How a designed minibinder fits the helical face of an ArsR-family regulator

The surface that this binder covers is a helical face of the target, with a short loop at its edge. Two neighboring helices supply a greasy strip interrupted by lysines, and the loop and the helix after it offer polar groups and a few charges. The target is a transcriptional regulator of the ArsR family from the Stenosarchaea group, and the sequence shown may be only one domain of it. The binder is a 63-residue, three-helix minibinder. No binding was measured for anything described here: structures, contacts and rankings are all predictions from computation.

Target sequence: MYNETDISNRENSHKGIEDMPPSAKLVYKVLEYRGFLTPKEIARESQLPPRTVRYALSRLKGGNFLMEKFCFRDARQILYGVKDNGTARAAASGQNT

Starting binder sequence: SSILSKEIRRLLETLKKAYERRDWRLYARVRRILKRKIKENPKFRKFMELMLEVIEAELAANQ

In the starting model, the binder's third helix does most of the work. Its Phe47, Leu50, Met51 and Val54 lie along the target's Pro22, Ser23, Lys25, Leu26, Lys29 and Val30, with Met51 and Val54 also reaching Gln47 and Leu48. Further along, Glu58 hydrogen-bonds to the target's Thr52. The binder's first helix adds Leu12 and Lys16, both at the target's Gln47. Its loops add Phe44 against Tyr33, Ile3 against Val30, Tyr33 and Arg34, and hydrogen bonds from Ser1 and Ser2. This design is the first baseline.

The first candidate carries aspartate in place of Arg9, on the first helix, and tryptophan in place of Phe47, on the third. It is far inferior by the score, and the baseline stands. Arg9 only grazes the target's Arg44 and Gln47, whereas Phe47 lies against Leu26, Lys29 and Val30. The model no longer places the variant with confidence, so its new contacts cannot be read. One possible reason is that tryptophan is too large for the space phenylalanine fills, though the two substitutions are not separated.

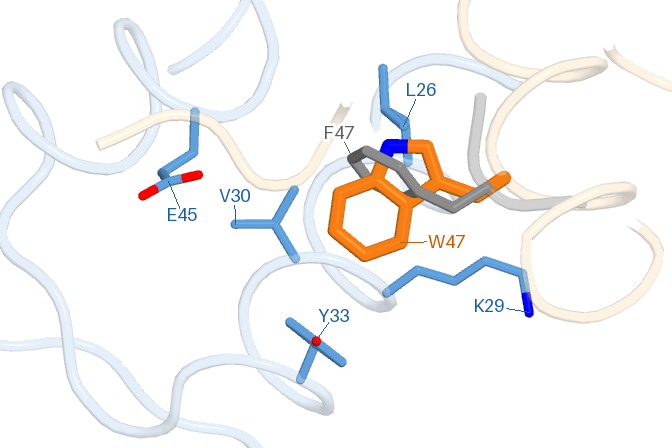
Tryptophan (orange) in place of Phe47 (gray), with target residues Leu26, Lys29, Val30, Tyr33 and Glu45 in blue. Each close-up shows one of several predicted models, with close polar atoms joined by dashes; only those that persist from model to model count as bonds in the text.

Next come isoleucine in place of Leu12 and isoleucine in place of Phe47. By the score this candidate is level with the baseline, which stays as it was. Ile12 keeps the contact with the target's Gln47, while Ile47 touches only Lys29, where phenylalanine also reached Leu26 and Val30. Hydrogen bonds from Ser2 and Ile3 to Glu45 disappear, but Leu4 gains a contact with Gln47 and Arg9 a hydrogen bond to the backbone of Arg44. These gains may offset the losses.

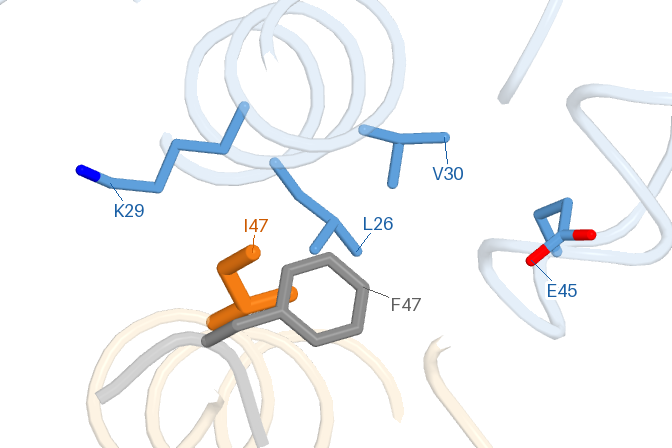
Isoleucine in place of Phe47, shown with target residues Leu26, Lys29, Val30 and Glu45.

Another candidate has histidine in place of Phe47 and arginine in place of Glu58. The score makes it far inferior to the baseline, which is kept. Phe47 sits on the greasy strip, and Glu58 hydrogen-bonds to the target's Thr52 near the end of the same binder helix. Again the binder has no trustworthy placement. Histidine is more polar than phenylalanine and probably suits the strip less well, but the change of charge at position 58 could matter as much.

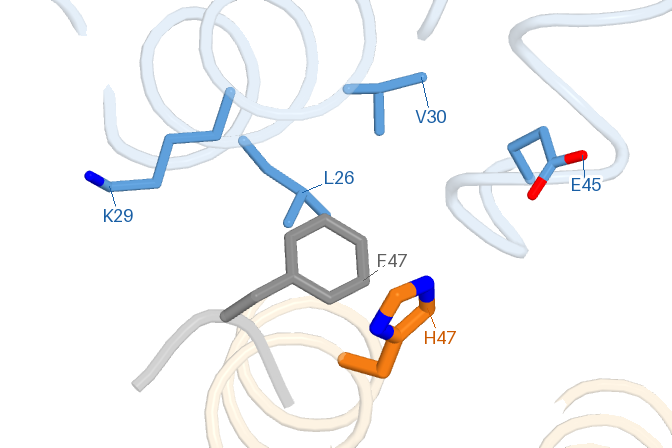
Histidine in place of Phe47, laid onto the earlier design's pose, with target residues Leu26, Lys29, Val30 and Glu45.

Four substitutions then arrive together: arginine in place of Lys39, isoleucine in place of Phe47, leucine in place of Met48 and alanine in place of Val54. This candidate is far superior by the score and becomes the new baseline, carrying all four forward. Ile47 now rests on the target's Tyr33, and Ala54 keeps Pro22 and Leu26 while giving up Ser23 and Leu48. Positions 39 and 48 touch nothing on the target before or after. The smaller side chains at 47 and 54 may let the helix settle closer, as new contacts from Met51 to Ser46 and from Glu53 to Pro22 would fit, but no single substitution can claim the gain.

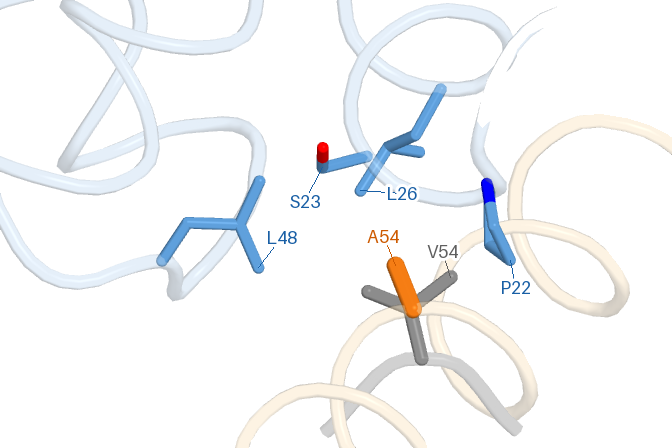
Alanine in place of Val54, beside target residues Pro22, Ser23, Leu26 and Leu48.

On this baseline, one candidate puts aspartate in place of Lys43, in the loop before the third helix, and lysine in place of Glu53, on that helix. It is inferior by the score, so neither is kept. Lys43 had only a slight touch on the target's Tyr33, and Asp43 has none. Lys53 still contacts Pro22, as glutamate did, and Ile47 trades Tyr33 for Val30. Both substitutions reverse a charge, but the contacts do not show why the ranking falls.

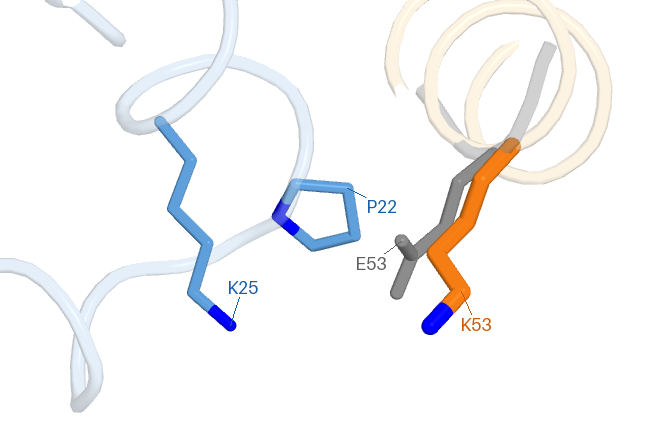
Lysine in place of Glu53, with target residues Pro22 and Lys25.

The following candidate has methionine in place of Leu4, glutamine in place of Arg9, methionine in place of Leu12 and lysine in place of Asn62. By the score it is far inferior, and the baseline is unchanged. Met4 and Gln9 meet the target's Gln47 much as their predecessors did, and position 12 has no steady contact either way. At the far end, Asn62 loses its hydrogen bond to Arg51. Lysine there brings a positive charge toward another, a likely handicap, although Met51, Ala54 and Glu58 each lose a contact too.

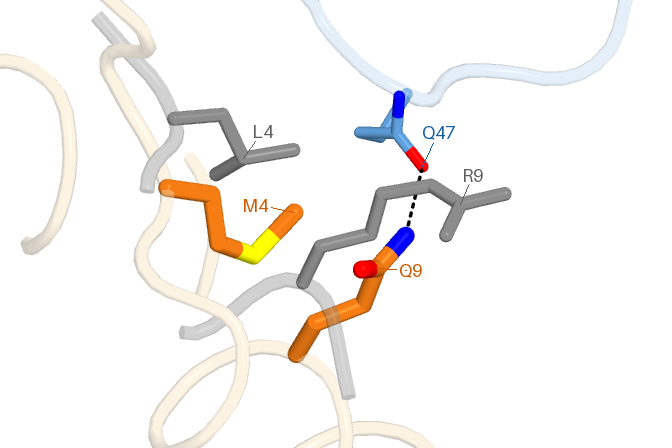
Methionine in place of Leu4 and glutamine in place of Arg9, near target residue Gln47.

Now phenylalanine stands in place of Ile47, restoring the starting residue, and isoleucine in place of Leu50. The pair is inferior by the score, and the baseline holds. Phe47 regains Leu26, Lys29 and Val30 but loses Tyr33. Ile50 touches the same three target residues as leucine did, Lys25, Leu26 and Lys29, while Met51 drops Gln47. More contacts at position 47 therefore do not bring a better ranking; the different shape of isoleucine at position 50 may contribute.

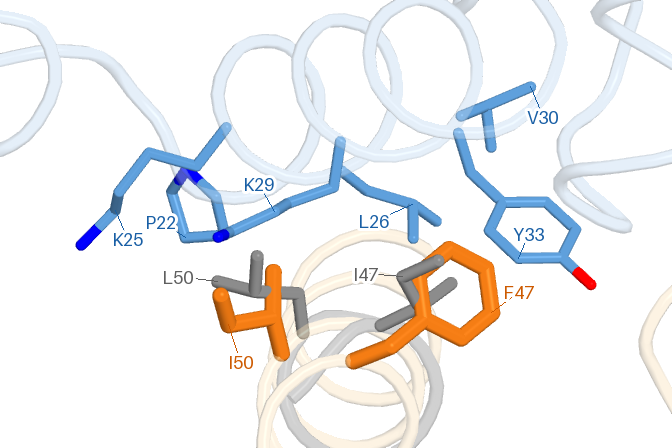
Isoleucine in place of Leu50 and phenylalanine in place of Ile47, with target residues Pro22, Lys25, Leu26, Lys29, Val30 and Tyr33.

Isoleucine in place of Leu50 appears again, this time with phenylalanine in place of Ile55 on the same helix. This candidate is far inferior by the score and is not adopted. Ile50 once more keeps all of leucine's contacts. Ile55 had lightly touched the target's Gln47; Phe55 does not, and Met51 loses Gln47 as well. The larger ring at position 55 may disturb the helix's seating, though that remains a guess.

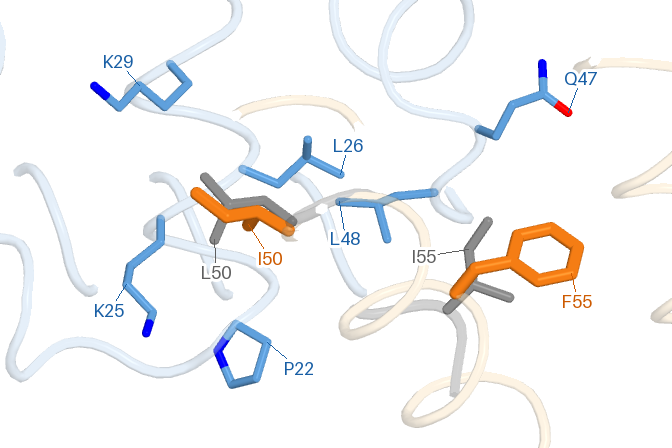
Isoleucine in place of Leu50 and phenylalanine in place of Ile55, with target residues Pro22, Lys25, Leu26, Lys29, Gln47 and Leu48.

A further candidate has proline in place of Ser2, in the opening loop, and phenylalanine in place of Tyr19, on the first helix. It is superior by the score, and both substitutions enter the baseline. Pro2 makes the same slight contact with the target's Arg34 that serine made, and position 19 does not steadily touch the target in either form. The contacts do not explain the gain; proline's rigidity may help hold the loop in shape.

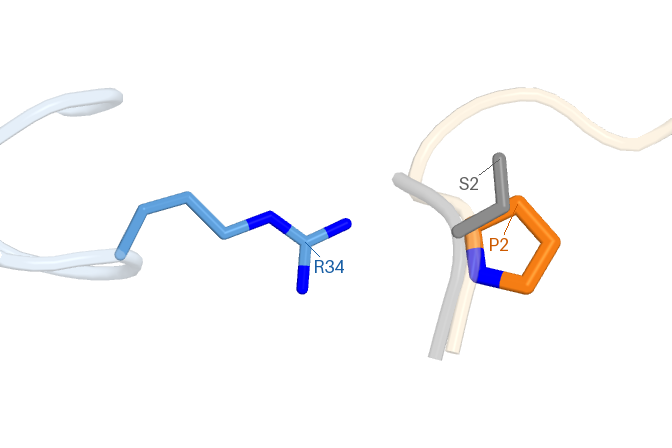
Proline in place of Ser2, beside target residue Arg34.

Four positions change in the next candidate: valine in place of Ile3, leucine in place of Lys16, threonine in place of Ile47 and asparagine in place of Met51. The score puts it far below the baseline, so it is clearly inferior and is dropped. Ile47 had rested on the target's Tyr33, and Met51 on Leu26, Ser46 and Gln47; positions 3 and 16 had only light contacts. The new pose is too uncertain to read. Threonine and asparagine put polar groups where greasy side chains had been, which may weaken the predicted hold.

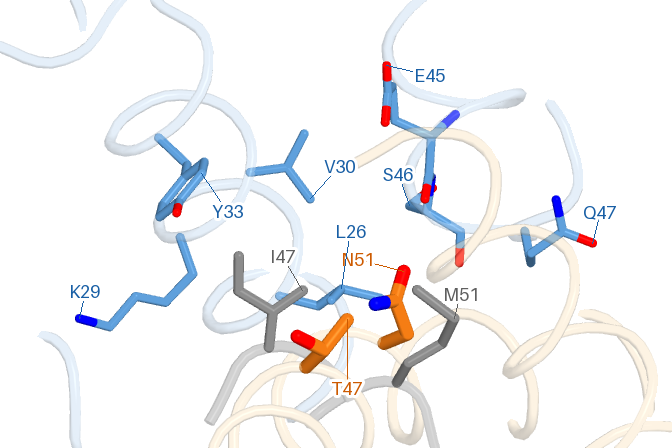
Asparagine in place of Met51 and threonine in place of Ile47, laid onto the earlier design's pose, with target residues Leu26, Lys29, Val30, Tyr33, Glu45, Ser46 and Gln47.

Arginine in place of Lys16 and glutamine in place of Phe44 make up another candidate. Far inferior by the score, it leaves the baseline alone. Arg16 gains a side-chain hydrogen bond to the backbone of the target's Gln47, where lysine had only a light touch. Gln44, however, just grazes Tyr33, which Phe44 had contacted firmly, and Ile47 loses Tyr33 too. Replacing an aromatic ring with a polar chain beside a tyrosine is the likelier weakness, even though Ile3 and Arg9 gain contacts.

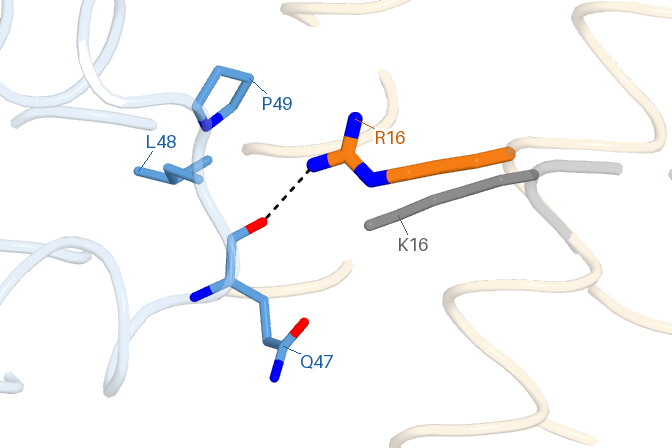
Arginine in place of Lys16, with target residues Gln47, Leu48 and Pro49.

With tyrosine in place of Phe44 and phenylalanine in place of Met51, the candidate is neither superior nor inferior by the score, and the baseline remains. Tyr44 keeps its place on the target's Tyr33. Phe51 holds Leu26 and Ser46 but exchanges Gln47 for Glu45. Both new side chains are large and mostly greasy, like the old ones, which may be why little changes.

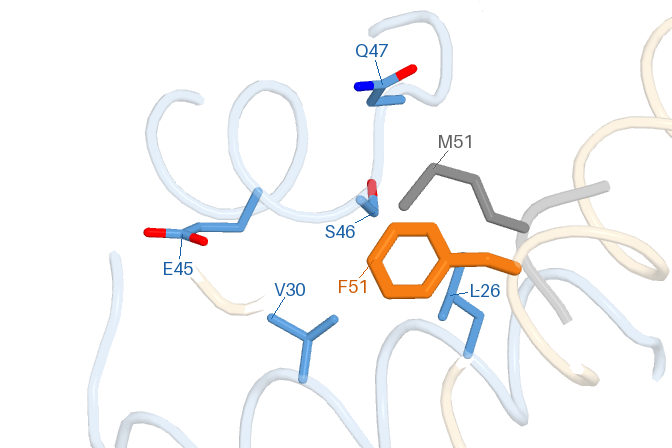
Phenylalanine in place of Met51, with target residues Leu26, Val30, Glu45, Ser46 and Gln47.

Tyrosine in place of Lys43 and aspartate in place of Glu53 come next. The candidate is inferior by the score, and neither is retained. Tyr43 touches the target's Tyr33 as slightly as lysine did. Asp53 barely reaches Pro22, where glutamate made a firm contact; its shorter side chain is a plausible reason. New contacts from Lys46 and Ile47 to Lys29 do not rescue the ranking.

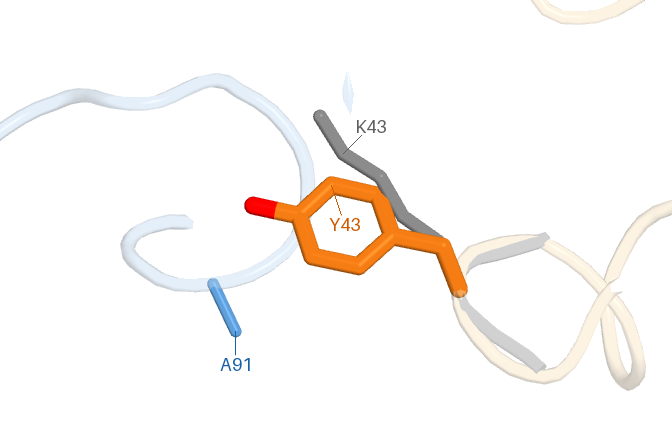
Tyrosine in place of Lys43, with the old binder laid onto the new pose and target residue Ala91 shown.

Proline in place of Ile3, valine in place of Ile38, leucine in place of Met51 and glutamate in place of Ala57 form another set of four. The result is far inferior by the score, and the baseline stays. Met51 was the only one of the four with firm contacts, to the target's Leu26, Ser46 and Gln47. The variant's placement cannot be trusted, so the contacts cannot say which substitution does the harm. The added charge at position 57, beside Pro22, is one candidate cause among several.

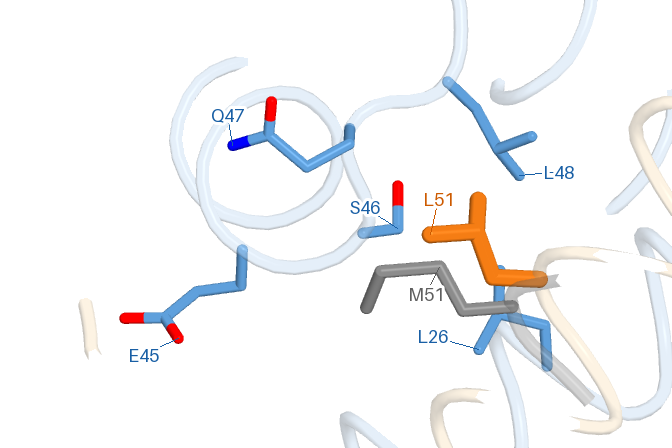
Leucine in place of Met51, with target residues Leu26, Glu45, Ser46, Gln47 and Leu48.

Two positions on the third helix change next, with alanine in place of Ile55 and tryptophan in place of Glu58. By the score the candidate is far inferior, and it is set aside. Glu58 had formed a salt bridge with the target's Arg51, a hydrogen bond to Thr52 and a contact with Pro49. Trp58 only brushes Pro49 and Thr52. Tryptophan has no negative charge to pair with arginine, which probably costs the design, though Ala55 also loses its light touch on Gln47.

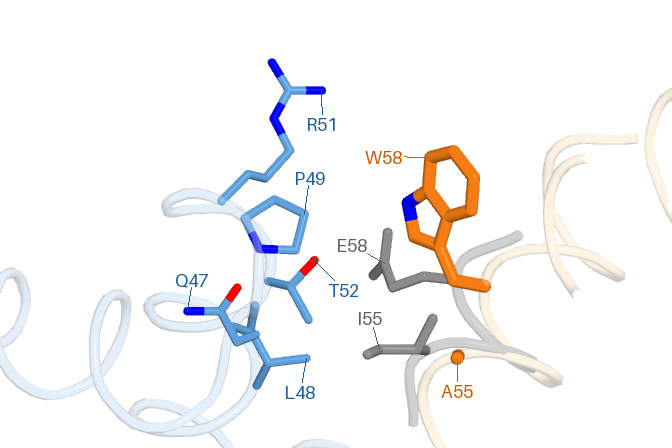
Tryptophan in place of Glu58 and alanine in place of Ile55, with target residues Gln47, Leu48, Pro49, Arg51 and Thr52.

One candidate combines glutamine in place of Pro2, valine in place of Ile47, glycine in place of Leu50 and valine in place of Glu53. It is far inferior by the score, and nothing is carried forward. Leu50 had covered the target's Lys25, Leu26 and Lys29, Ile47 had met Tyr33, and Glu53 had met Pro22. No reliable pose replaces them. Glycine has no side chain to cover the strip, a likely part of the loss, but the other three changes cannot be excused.

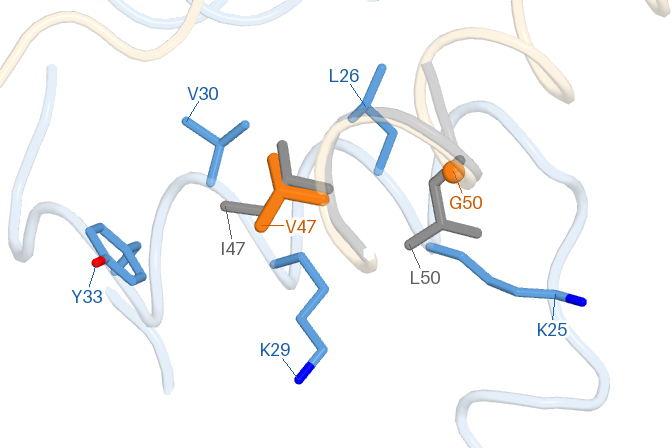
Glycine in place of Leu50 and valine in place of Ile47, laid onto the earlier design's pose, with target residues Lys25, Leu26, Lys29, Val30 and Tyr33.

Alanine in place of Leu4 is paired with arginine in place of Lys16. This candidate is superior by the score and becomes the baseline with both substitutions. Ala4 only skims the target's Gln47, where leucine had a firm contact, but Arg9 and Leu12 now meet that residue. Arg16 again hydrogen-bonds through its side chain to the backbone of Gln47, which may outweigh the loss at position 4. Since the same arginine also occurred beside Gln44 in a much weaker candidate, the glutamine looks the more likely culprit there.

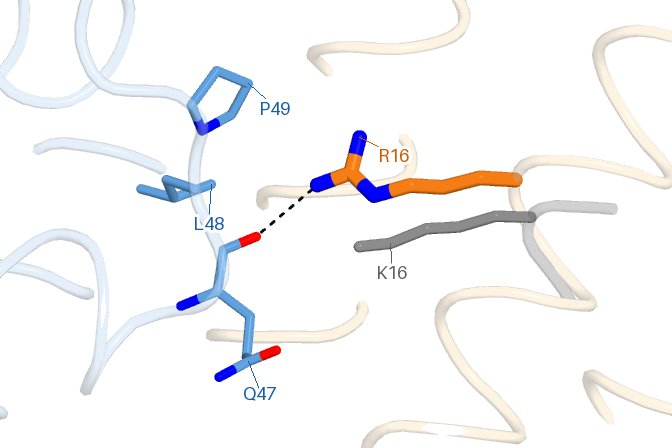
Arginine in place of Lys16, with target residues Gln47, Leu48 and Pro49.

That baseline is the best design overall, far superior to the starting one by the score, and its interface is modelled with confidence.

Final binder sequence: SPIASKEIRRLLETLRKAFERRDWRLYARVRRILKRKIRENPKFRKILELMLEAIEAELAANQ

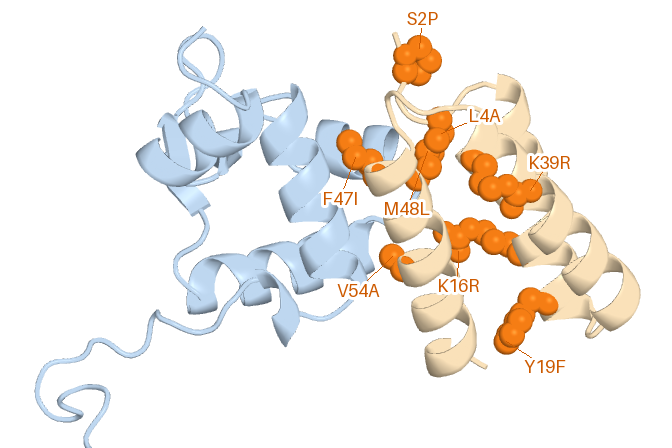
The whole final complex, with the target in pale blue, the binder in pale orange and the side chains that differ from the start as orange spheres.

For this target, the predictions favor a third helix that lays compact, greasy side chains along Pro22, Leu26, Lys29 and Tyr33. Leucine serves at binder position 50: isoleucine occurs there in two inferior candidates and glycine in a far inferior one, always with other changes. Position 47 seems to suit isoleucine, whereas tryptophan, histidine, threonine and valine all appear in far inferior company. Position 51 accepts methionine or phenylalanine; asparagine and leucine there come only in failing groups. Alanine at 54 belongs to the most successful set, but its own share is unknown.

Around this core, position 44 calls for an aromatic ring against Tyr33, and position 16 favors arginine, which can hydrogen-bond to the backbone of Gln47. Position 58 favors glutamate, to pair with Arg51 and Thr52, and glutamate at 53 ranks better than the groups containing lysine, aspartate or valine. What the predictions advise against is polar or oversized side chains on the greasy strip, and the loss of negative charge opposite Arg51. Because nearly every substitution was tried in company, these are preferences to test singly, not settled rules.